# Covering a Strand Face and Its Loops: A Nanobody Against a Tumor Protein Homolog

The surface at stake is a mostly nonpolar strand face, edged by loops and by a short stretch of helix that brings in charge. The target is the translationally-controlled tumor protein homolog from Dikarya, a fungal member of a family found widely in eukaryotes. The binder is a nanobody, a single antibody domain that makes contact mainly through three loops, CDR1, CDR2 and CDR3. Every structure and every outcome here is computed; nobody has measured binding for these designs.

Target sequence: MKLYKDILTGDDVFTDANPIQLVDDIAYEVDCAMITIGSVNVDTGANASAEEAEEGVDDQAVQVNNVVDSCKLQPTNFDKKSYLTYLKGYMKAVKKELESTNPGRVEGFEKGAAAFAKKIVNNFKNYEFYTTESMNPDGIVLLLNYREDGVTPFFTVWKDGLKEEKL

Starting binder sequence: QVQLQESGGGLVQAGGSLRLSCVASGRTSDIIGNVWFRQAPGKERKFVAAIRGEKIVYAESVKGRFTISRDNAKNTVHLQMNSLKPEDTAVYYCHSTTPIAMRSYWGKGTQVTVSS

Modelled complex:
Amino acid sequence: MKLYKDILTGDDVFTDANPIQLVDDIAYEVDCAMITIGSVNVDTGANASAEEAEEGVDDQAVQVNNVVDSCKLQPTNFDKKSYLTYLKGYMKAVKKELESTNPGRVEGFEKGAAAFAKKIVNNFKNYEFYTTESMNPDGIVLLLNYREDGVTPFFTVWKDGLKEEKL
Amino acid sequence: QVQLQESGGGLVQAGGSLRLSCVASGRTSDIIGNVWFRQAPGKERKFVAAIRGEKIVYAESVKGRFTISRDNAKNTVHLQMNSLKPEDTAVYYCHSTTPIAMRSYWGKGTQVTVSS
Repeated sequence: MKLYKDILTGDDVFTDANPIQLVDDIAYEVDCAMITIGSVNVDTGANASAEEAEEGVDDQAVQVNNVVDSCKLQPTNFDKKSYLTYLKGYMKAVKKELESTNPGRVEGFEKGAAAFAKKIVNNFKNYEFYTTESMNPDGIVLLLNYREDGVTPFFTVWKDGLKEEKL
Repeated sequence: QVQLQESGGGLVQAGGSLRLSCVASGRTSDIIGNVWFRQAPGKERKFVAAIRGEKIVYAESVKGRFTISRDNAKNTVHLQMNSLKPEDTAVYYCHSTTPIAMRSYWGKGTQVTVSS
């Protein structure tokens, strides 16, 4: 299993336990699943009373996004201007890393990043934004949208801002 | 916690209309998405319509007949169902999502029966 980490913070972002598609050689799209946590395993087992068990079942039975839960991703907010300001600083930081580790990628990254930024702006209203567990303001930001089926959440994540770790 | 309560179901003849409502209560300030699902007898639960921010998505089987809308002041989502058909007969479920862990919540459902 591969764990993808933010090159700037070292925080976990997602794993290949989820379907991953590379788009335009610049971004991963990571399909998420909604999973049930809490109540199914505990609704009758260790509860202290029948009243607590009955009331607690519905209150403890929640669905969560599996990527958000497993990597402890945190919601954040942007408007178009604040996102573009953030992105300029982020792109500079990623480019600096590429100049050291893979200088041949730099031109492709810059061109792809400019095109990707336009795509984000043109669809800005469709995104919710998440950051990694540390909430570092300079770290990677994940963009949440939904597939055309109306139910499958997916994250768009900057390829060149990630490093892989084999688990 | 968020609690969801559907209303507006009932019996209607084919070609008729119904308006479903889903009222959210509890810690509702951050709801980022609302979805209607339906479950016909003996079938799996299926997507009907979603409203998330300004984006609205419909299942193909209901496009042009159903309209989803949201009244943020009342924490209420509506599903206007026009030109109803017998195949629209199902229990309709309201579903909401909040940002932390992308938690989601379900209503208890409301029965819609369309007679031929």

Residues are numbered sequentially along each chain shown. On the target, Val62, Val64, Val68, Tyr130, Leu144 and Pro153 offer nonpolar surface. Lys125 and Glu128 bring opposite charges nearby, and a loop from Glu148 to Val151 forms another edge. In the starting model, the binder's CDR3 lies along the strand residues, with Met102 touching Asn65, Val68, Tyr130, Leu144 and Pro153. CDR2 reaches Tyr146, Gly150 and Lys125, while CDR1 touches Glu128 through Ile32. Framework residues Phe37 and Phe47 rest against the loop around Val151.

## p.Ile32Leu/p.Arg52Lys/p.Arg103Gln/p.Tyr105Leu

This candidate changes one residue in CDR1, one in CDR2 and two in CDR3. It is predicted to bind far more weakly than the starting design, which remains the best design so far. Before the edits, Ile32 touches Glu128, and Arg52 lies against Tyr146 and hydrogen-bonds to the backbone of Gly150. Arg103 only grazes Gln63 and Val64, and Tyr105 has no steady contact. The model finds no arrangement it trusts for the edited binder, so the new contacts cannot be read. With four edits together, the blame cannot be assigned.

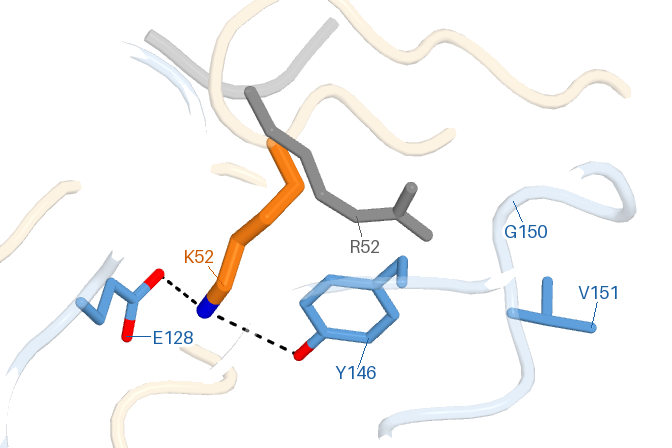
Close-up of p.Arg52Lys, with the old side chain in gray, the new one in orange, and target residues Glu128, Tyr146, Gly150 and Val151 in blue. In every panel, a dashed line is a polar contact in that particular model; a bond that most other predictions lack is treated as absent in the text.

## p.Ser104Ala

The next candidate makes a single edit in CDR3, and it is predicted to improve binding, becoming the best design so far. Ser104 shares a backbone-to-backbone hydrogen bond with the target's Gln63 and makes a further hydrogen bond to that residue. Ala104 keeps the backbone link and replaces the other bond with nonpolar contact against Gln63. A likely reason is that a small side chain without a polar group is easier to bury here.

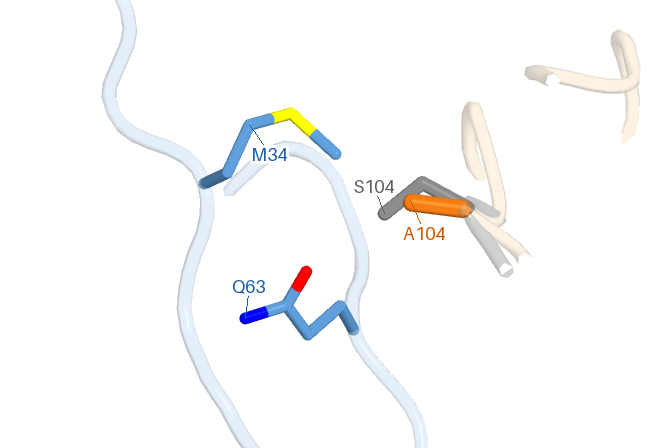
Close-up of p.Ser104Ala beside target residues Met34 and Gln63.

## p.Arg52Tyr

Here the CDR2 arginine gives way to an aromatic residue. The edit is predicted to impair binding severely, so Ala104 stays in place without it. Arg52 had contact with Tyr146 and a hydrogen bond to the backbone of Gly150; with Tyr52, no trustworthy pose emerges. Tyrosine could still stack on an aromatic neighbor, but it lacks arginine's positive charge and long polar reach, which may be what this spot uses.

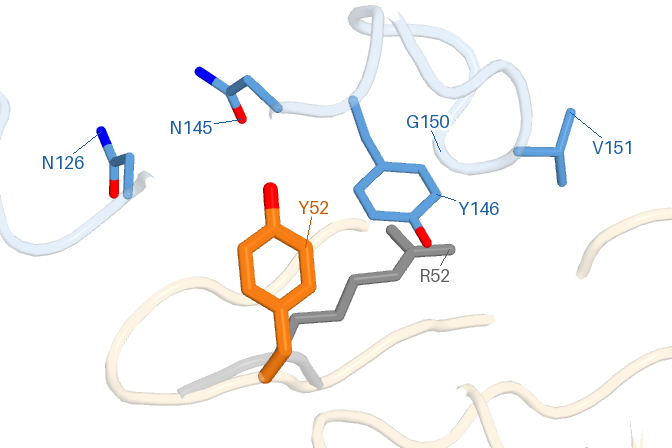
Close-up of p.Arg52Tyr, laid onto the earlier design's pose, with target residues Asn126, Asn145, Tyr146, Gly150 and Val151.

## p.Gly53Lys

This candidate puts a long, positively charged side chain at a bare position in CDR2. It is predicted to bind more tightly and becomes the best design so far. Gly53 has no steady contact with the target. Lys53 forms a salt bridge with Glu128 and hydrogen-bonds to the backbone of Tyr127. The probable gain is simple charge pairing: a positive group now meets a negative one that the binder had left without a charged partner.

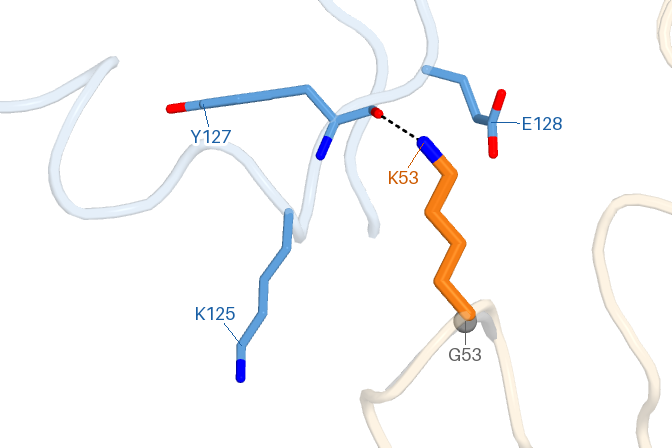
Close-up of p.Gly53Lys near target residues Lys125, Tyr127 and Glu128.

## p.Gly33Leu/p.Pro99Arg/p.Ala101Gly/p.Ala104Ser

One edit falls in CDR1 and three in CDR3, the last restoring the original serine. Together they are predicted to destabilize the complex, though not drastically, and the best design so far is unchanged. Leu33 gains contact with Tyr146. Arg99 keeps what Pro99 had, contact with Pro75 and a backbone hydrogen bond to Tyr130. Gly101 loses Ala101's backbone hydrogen bond with Asn65 and most of its touch on Val64, while Ser104 regains its extra hydrogen bond to Gln63.

The whole pose also shifts: Arg52 trades the Gly150 backbone for the Asn126 backbone and Asn145, and Val35 replaces Phe37 against Val151. These mixed gains and losses do not show which edit does the harm.

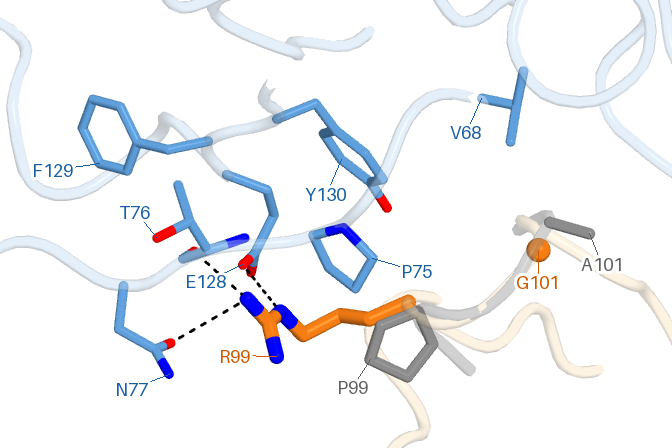
Close-up of p.Pro99Arg and p.Ala101Gly with target residues Val68, Pro75, Thr76, Asn77, Glu128, Phe129 and Tyr130.

## p.Glu54Thr/p.Ala101Pro/p.Arg103Tyr/p.Ala104Gly

This candidate edits CDR2 once and CDR3 three times. It is predicted to bind far more weakly, and none of its edits is kept. In the best design so far, Glu54 forms a salt bridge with Lys125, Ala101 shares a backbone hydrogen bond with Asn65, Arg103 touches Val62, and Ala104 bonds to and rests on Gln63. No reliable pose replaces these contacts. Proline at 101 is a plausible culprit, since it has no backbone hydrogen to give, but the edits were not separated.

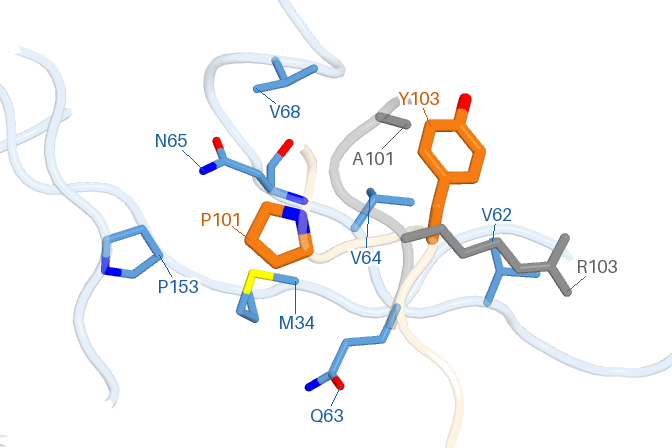
Close-up of p.Arg103Tyr and p.Ala101Pro, laid onto the earlier design's pose, with target residues Met34, Val62, Gln63, Val64, Asn65, Val68 and Pro153.

## p.Met102Ile

At the center of CDR3, a long, flexible side chain is swapped for a shorter, branched one. The complex is predicted to be strongly destabilized, so Met102 remains. It touches Asn65, Val68, Tyr130, Leu144 and Pro153, whereas the model cannot place Ile102 with confidence. Both residues are nonpolar, so the difference probably lies in shape: isoleucine may be too short to serve the same set of neighbors.

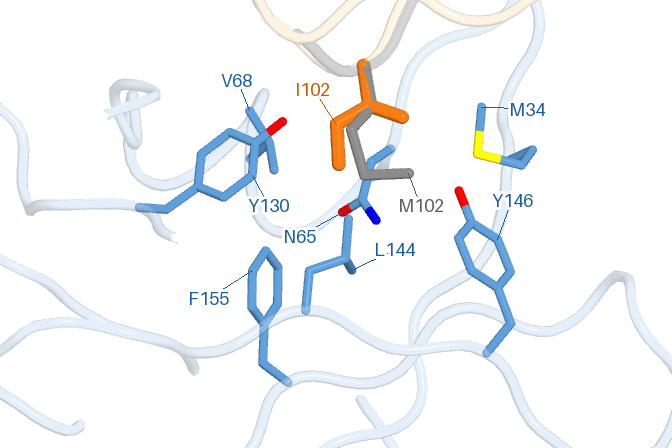
Close-up of p.Met102Ile with target residues Met34, Asn65, Val68, Tyr130, Leu144, Tyr146 and Phe155.

## p.Met102Tyr

The same position now receives a bulky aromatic residue with a hydroxyl group. Binding is predicted to be much weaker, and methionine is retained. This time there are contacts to read: Tyr102 touches Met34, Asn65, Val68, Leu144 and Tyr146, hydrogen-bonds to Tyr146, and shares a backbone bond with Asn65. In exchange, Tyr130 and Pro153 are lost, along with Ala101's contacts with Val64 and Asn65 and Ala104's contact with Gln63's side of the surface. The larger ring seems to displace its neighbors in the loop.

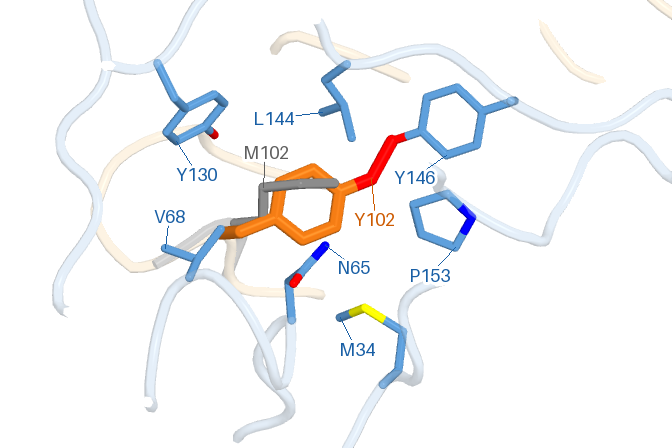
Close-up of p.Met102Tyr with target residues Met34, Asn65, Val68, Tyr130, Leu144, Tyr146 and Pro153.

## p.Arg52Lys/p.Lys55Ser/p.Pro99Ser/p.Ile100Leu

Two edits in CDR2 join two in CDR3. The set is predicted to impair binding badly, leaving the best design so far as it was. Arg52 and Pro99 have the clearer roles beforehand, at Tyr146 and Gly150 and at Pro75 and Tyr130 respectively. Lys55 lightly brushes Asn126 and Asn145, and Ile100 does the same to Pro75. No dependable pose follows, and the combination hides which change matters most.

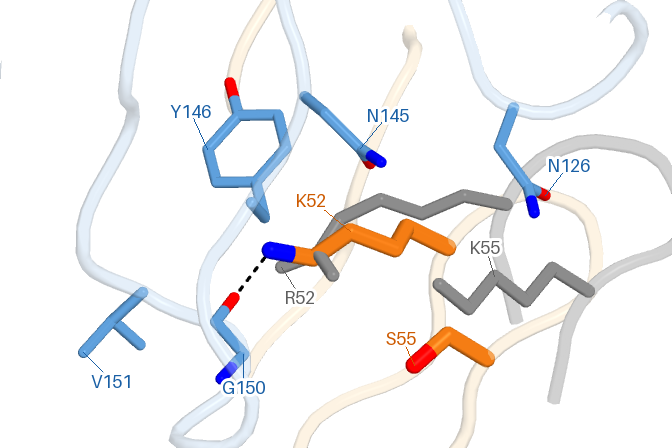
Close-up of p.Arg52Lys and p.Lys55Ser with target residues Asn126, Asn145, Tyr146, Gly150 and Val151.

## p.Ile32Lys

In CDR1, a nonpolar residue beside Glu128 becomes a positively charged one. Despite the opposite charges, the candidate is predicted to bind far more weakly, and Ile32 stays. Lys32 still touches Glu128, but Lys53 loses its salt bridge with that same residue, and Met102 loses contact with Tyr130. Two lysines may be competing for one glutamate, so the added charge brings no new partner.

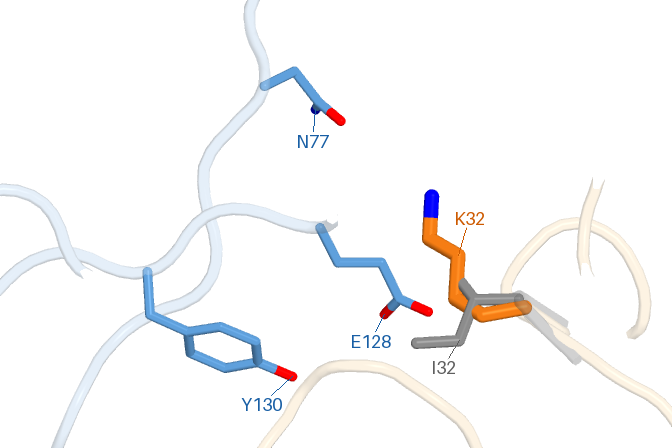
Close-up of p.Ile32Lys with target residues Asn77, Glu128 and Tyr130.

## p.Ile56Leu

This CDR2 edit exchanges two nonpolar side chains of the same size. Predicted binding is essentially unchanged, and the edit is not carried forward. Neither Ile56 nor Leu56 has a steady contact with the target, which fits the flat result.

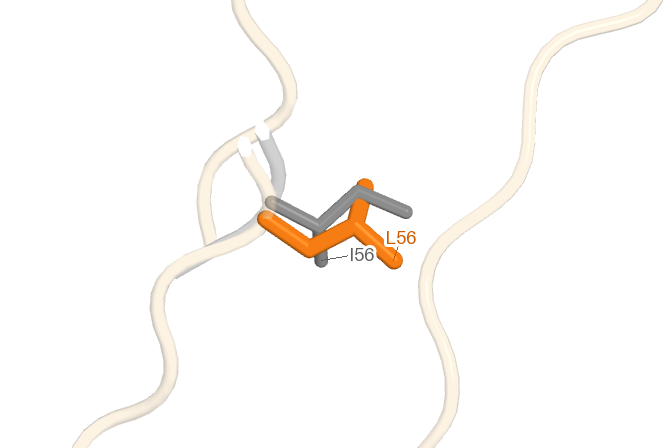
Close-up of p.Ile56Leu, where no target residue is close enough to be drawn.

## p.Ile100Tyr

A CDR3 residue at the edge of the interface becomes larger and aromatic. The candidate is predicted to bind far more weakly, so Ile100 is kept. That residue makes only slight contact with Pro75, and no convincing pose is found for Tyr100. The few contacts do not explain so large a loss; the added bulk may disturb the loop.

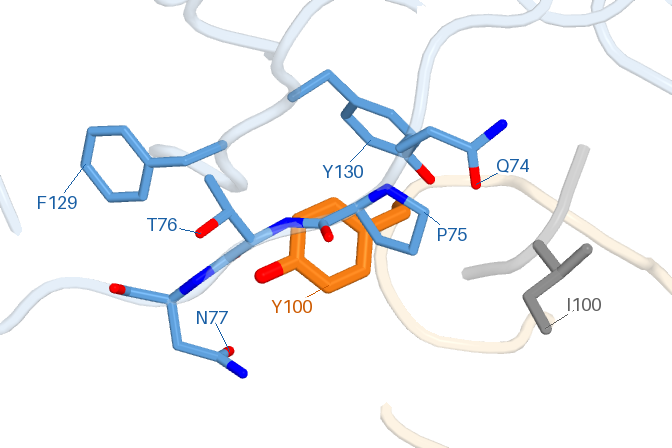
Close-up of p.Ile100Tyr, laid onto the earlier design's pose, with target residues Gln74, Pro75, Thr76, Asn77, Phe129 and Tyr130.

## p.Arg103Leu

This edit removes a positive charge from CDR3 and leaves a nonpolar side chain. It is predicted to destabilize the complex greatly, and Arg103 remains. Arg103 rests against Val62, a neighbor that leucine might be expected to suit, yet the model settles on no clear pose. The loss of charge may matter, although no charged partner appears among the contacts.

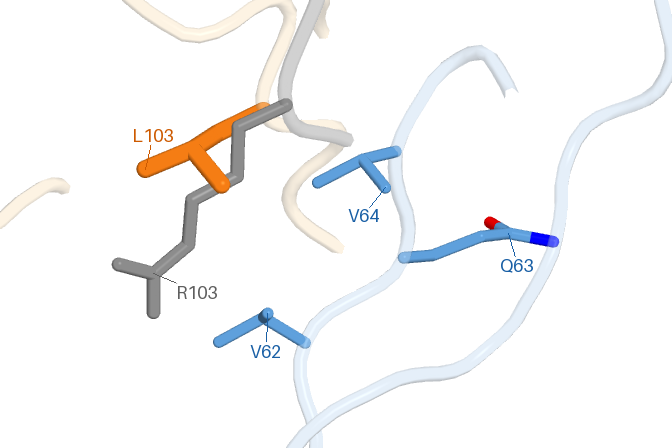
Close-up of p.Arg103Leu, laid onto the earlier design's pose, with target residues Val62, Gln63 and Val64.

## p.Ala104Asp

The small alanine facing Gln63 is replaced by a negatively charged residue. Binding is predicted to suffer heavily, and Ala104 is retained. Its backbone bond to Gln63 and its nonpolar contact there have no readable counterpart in the new model. Burying a charge with no positive partner nearby is probably costly.

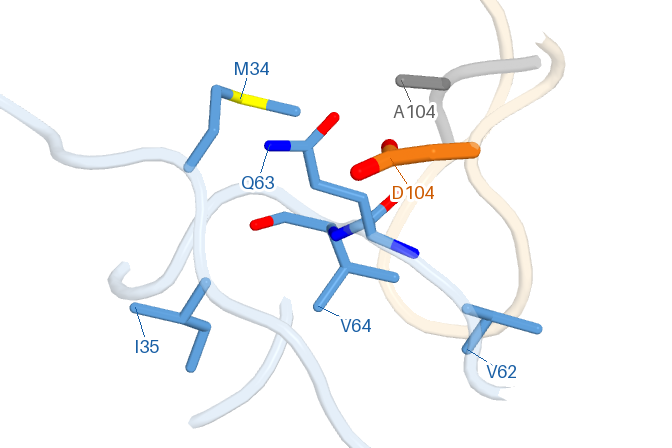
Close-up of p.Ala104Asp, laid onto the earlier design's pose, with target residues Met34, Ile35, Val62, Gln63 and Val64.

## p.Glu54Tyr

In CDR2, an acidic residue gives way to an aromatic one. The candidate is predicted to bind much more weakly, so the glutamate stays. Glu54 forms a salt bridge with Lys125, which an uncharged tyrosine cannot do, and no firm pose appears in its place. Losing that charge pair is the likeliest reason.

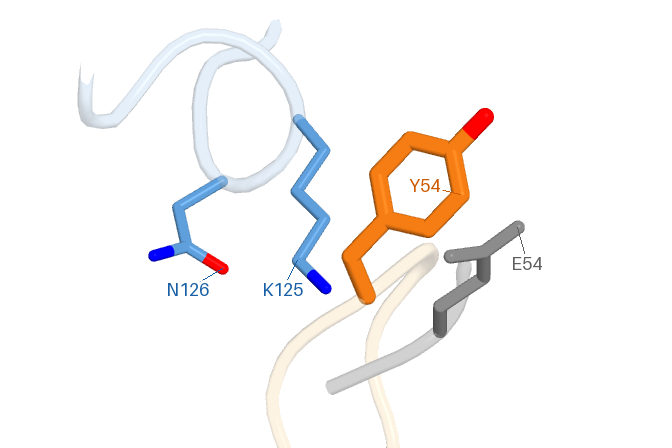
Close-up of p.Glu54Tyr with target residues Lys125 and Asn126.

## p.Gly33Leu/p.Asn34Thr/p.Pro99Arg/p.Ala101Gly

Two CDR1 edits join two in CDR3, and Ala104 is left alone. The set is predicted to stabilize the complex and becomes the best design so far. Leu33 gains contact with Tyr146, while position 34 has no steady contact before or after. Arg99 keeps Pro99's contact with Pro75 and backbone bond to Tyr130, then adds a salt bridge with Glu128 and hydrogen bonds to Asn77 and the backbone of Thr76. Gly101 gives up the backbone bond with Asn65.

The pose shifts as it did when three of these edits came with Ser104, again moving Arg52 to Asn126 and Asn145. Arginine's new polar partners probably help, but the gain belongs to the set.

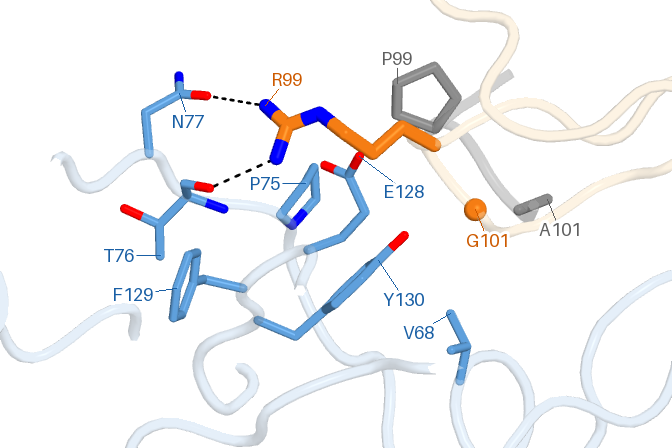
Close-up of p.Pro99Arg and p.Ala101Gly with target residues Val68, Pro75, Thr76, Asn77, Glu128, Phe129 and Tyr130.

## p.Arg103Lys

This CDR3 edit swaps one positively charged side chain for another. Predicted binding is about the same, so Arg103 stays. Arg103 touches Val64 in the current pose; Lys103 touches both Val62 and Val64. Arg99 loses its salt bridge with Glu128 in this model, yet the ranking hardly moves. Keeping the positive charge at 103 may be what spares the design.

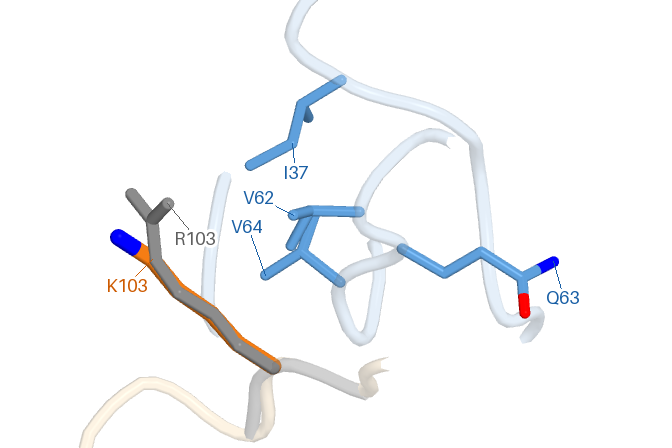
Close-up of p.Arg103Lys with target residues Ile37, Val62, Gln63 and Val64.

## The best design overall

The strongest candidate carries p.Gly33Leu/p.Asn34Thr/p.Gly53Lys/p.Pro99Arg/p.Ala101Gly/p.Ser104Ala, and is predicted to bind far more tightly than the starting design. Its modelled pose is a confident one.

Final binder sequence: QVQLQESGGGLVQAGGSLRLSCVASGRTSDIILTVWFRQAPGKERKFVAAIRKEKIVYAESVKGRFTISRDNAKNTVHLQMNSLKPEDTAVYYCHSTTRIGMRAYWGKGTQVTVSS

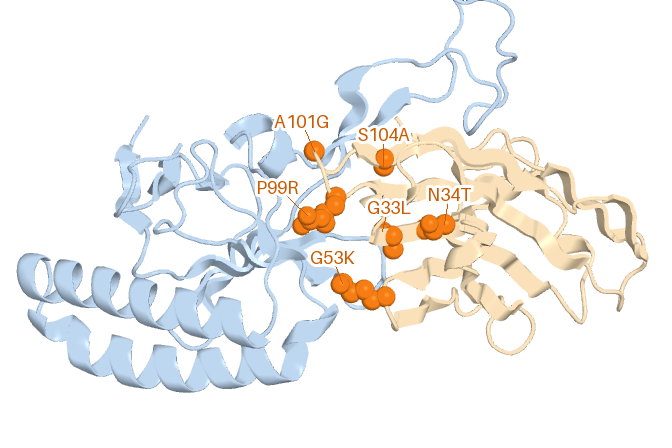
The whole final complex, with the target in pale blue, the binder in pale orange, and the side chains that differ from the start as orange spheres.

## What this target wants from a binder

The predictions favor a nonpolar CDR3 center framed by well-placed charges. Position 102 wants methionine's long, flexible, nonpolar side chain against Val68, Tyr130 and Leu144; both a shorter branched residue and a bulky aromatic one fare far worse. Position 104 wants something small and uncharged beside Gln63. Alanine beats serine there when tested alone, and aspartate is best avoided.

Charge matters around the helix end. Lysine at 53 pairs with Glu128, and glutamate at 54 suits Lys125. A second lysine at 32 is a poor addition, so that position is better left as isoleucine. Arginine at 52 serves the region around Tyr146 and should not become tyrosine; lysine there appears only in failing combinations, so its own effect is unknown. At 103, arginine and lysine are predicted to be about equal while leucine is far worse, which points to a positive charge, though the contacts do not show why.

Arginine at 99 and leucine at 33 look promising against Glu128 and Tyr146, but they were tested only in company, so their separate worth is open. Isoleucine at 100 should not be enlarged to tyrosine. Position 56 tolerates a swap between isoleucine and leucine, and offers little to gain from it.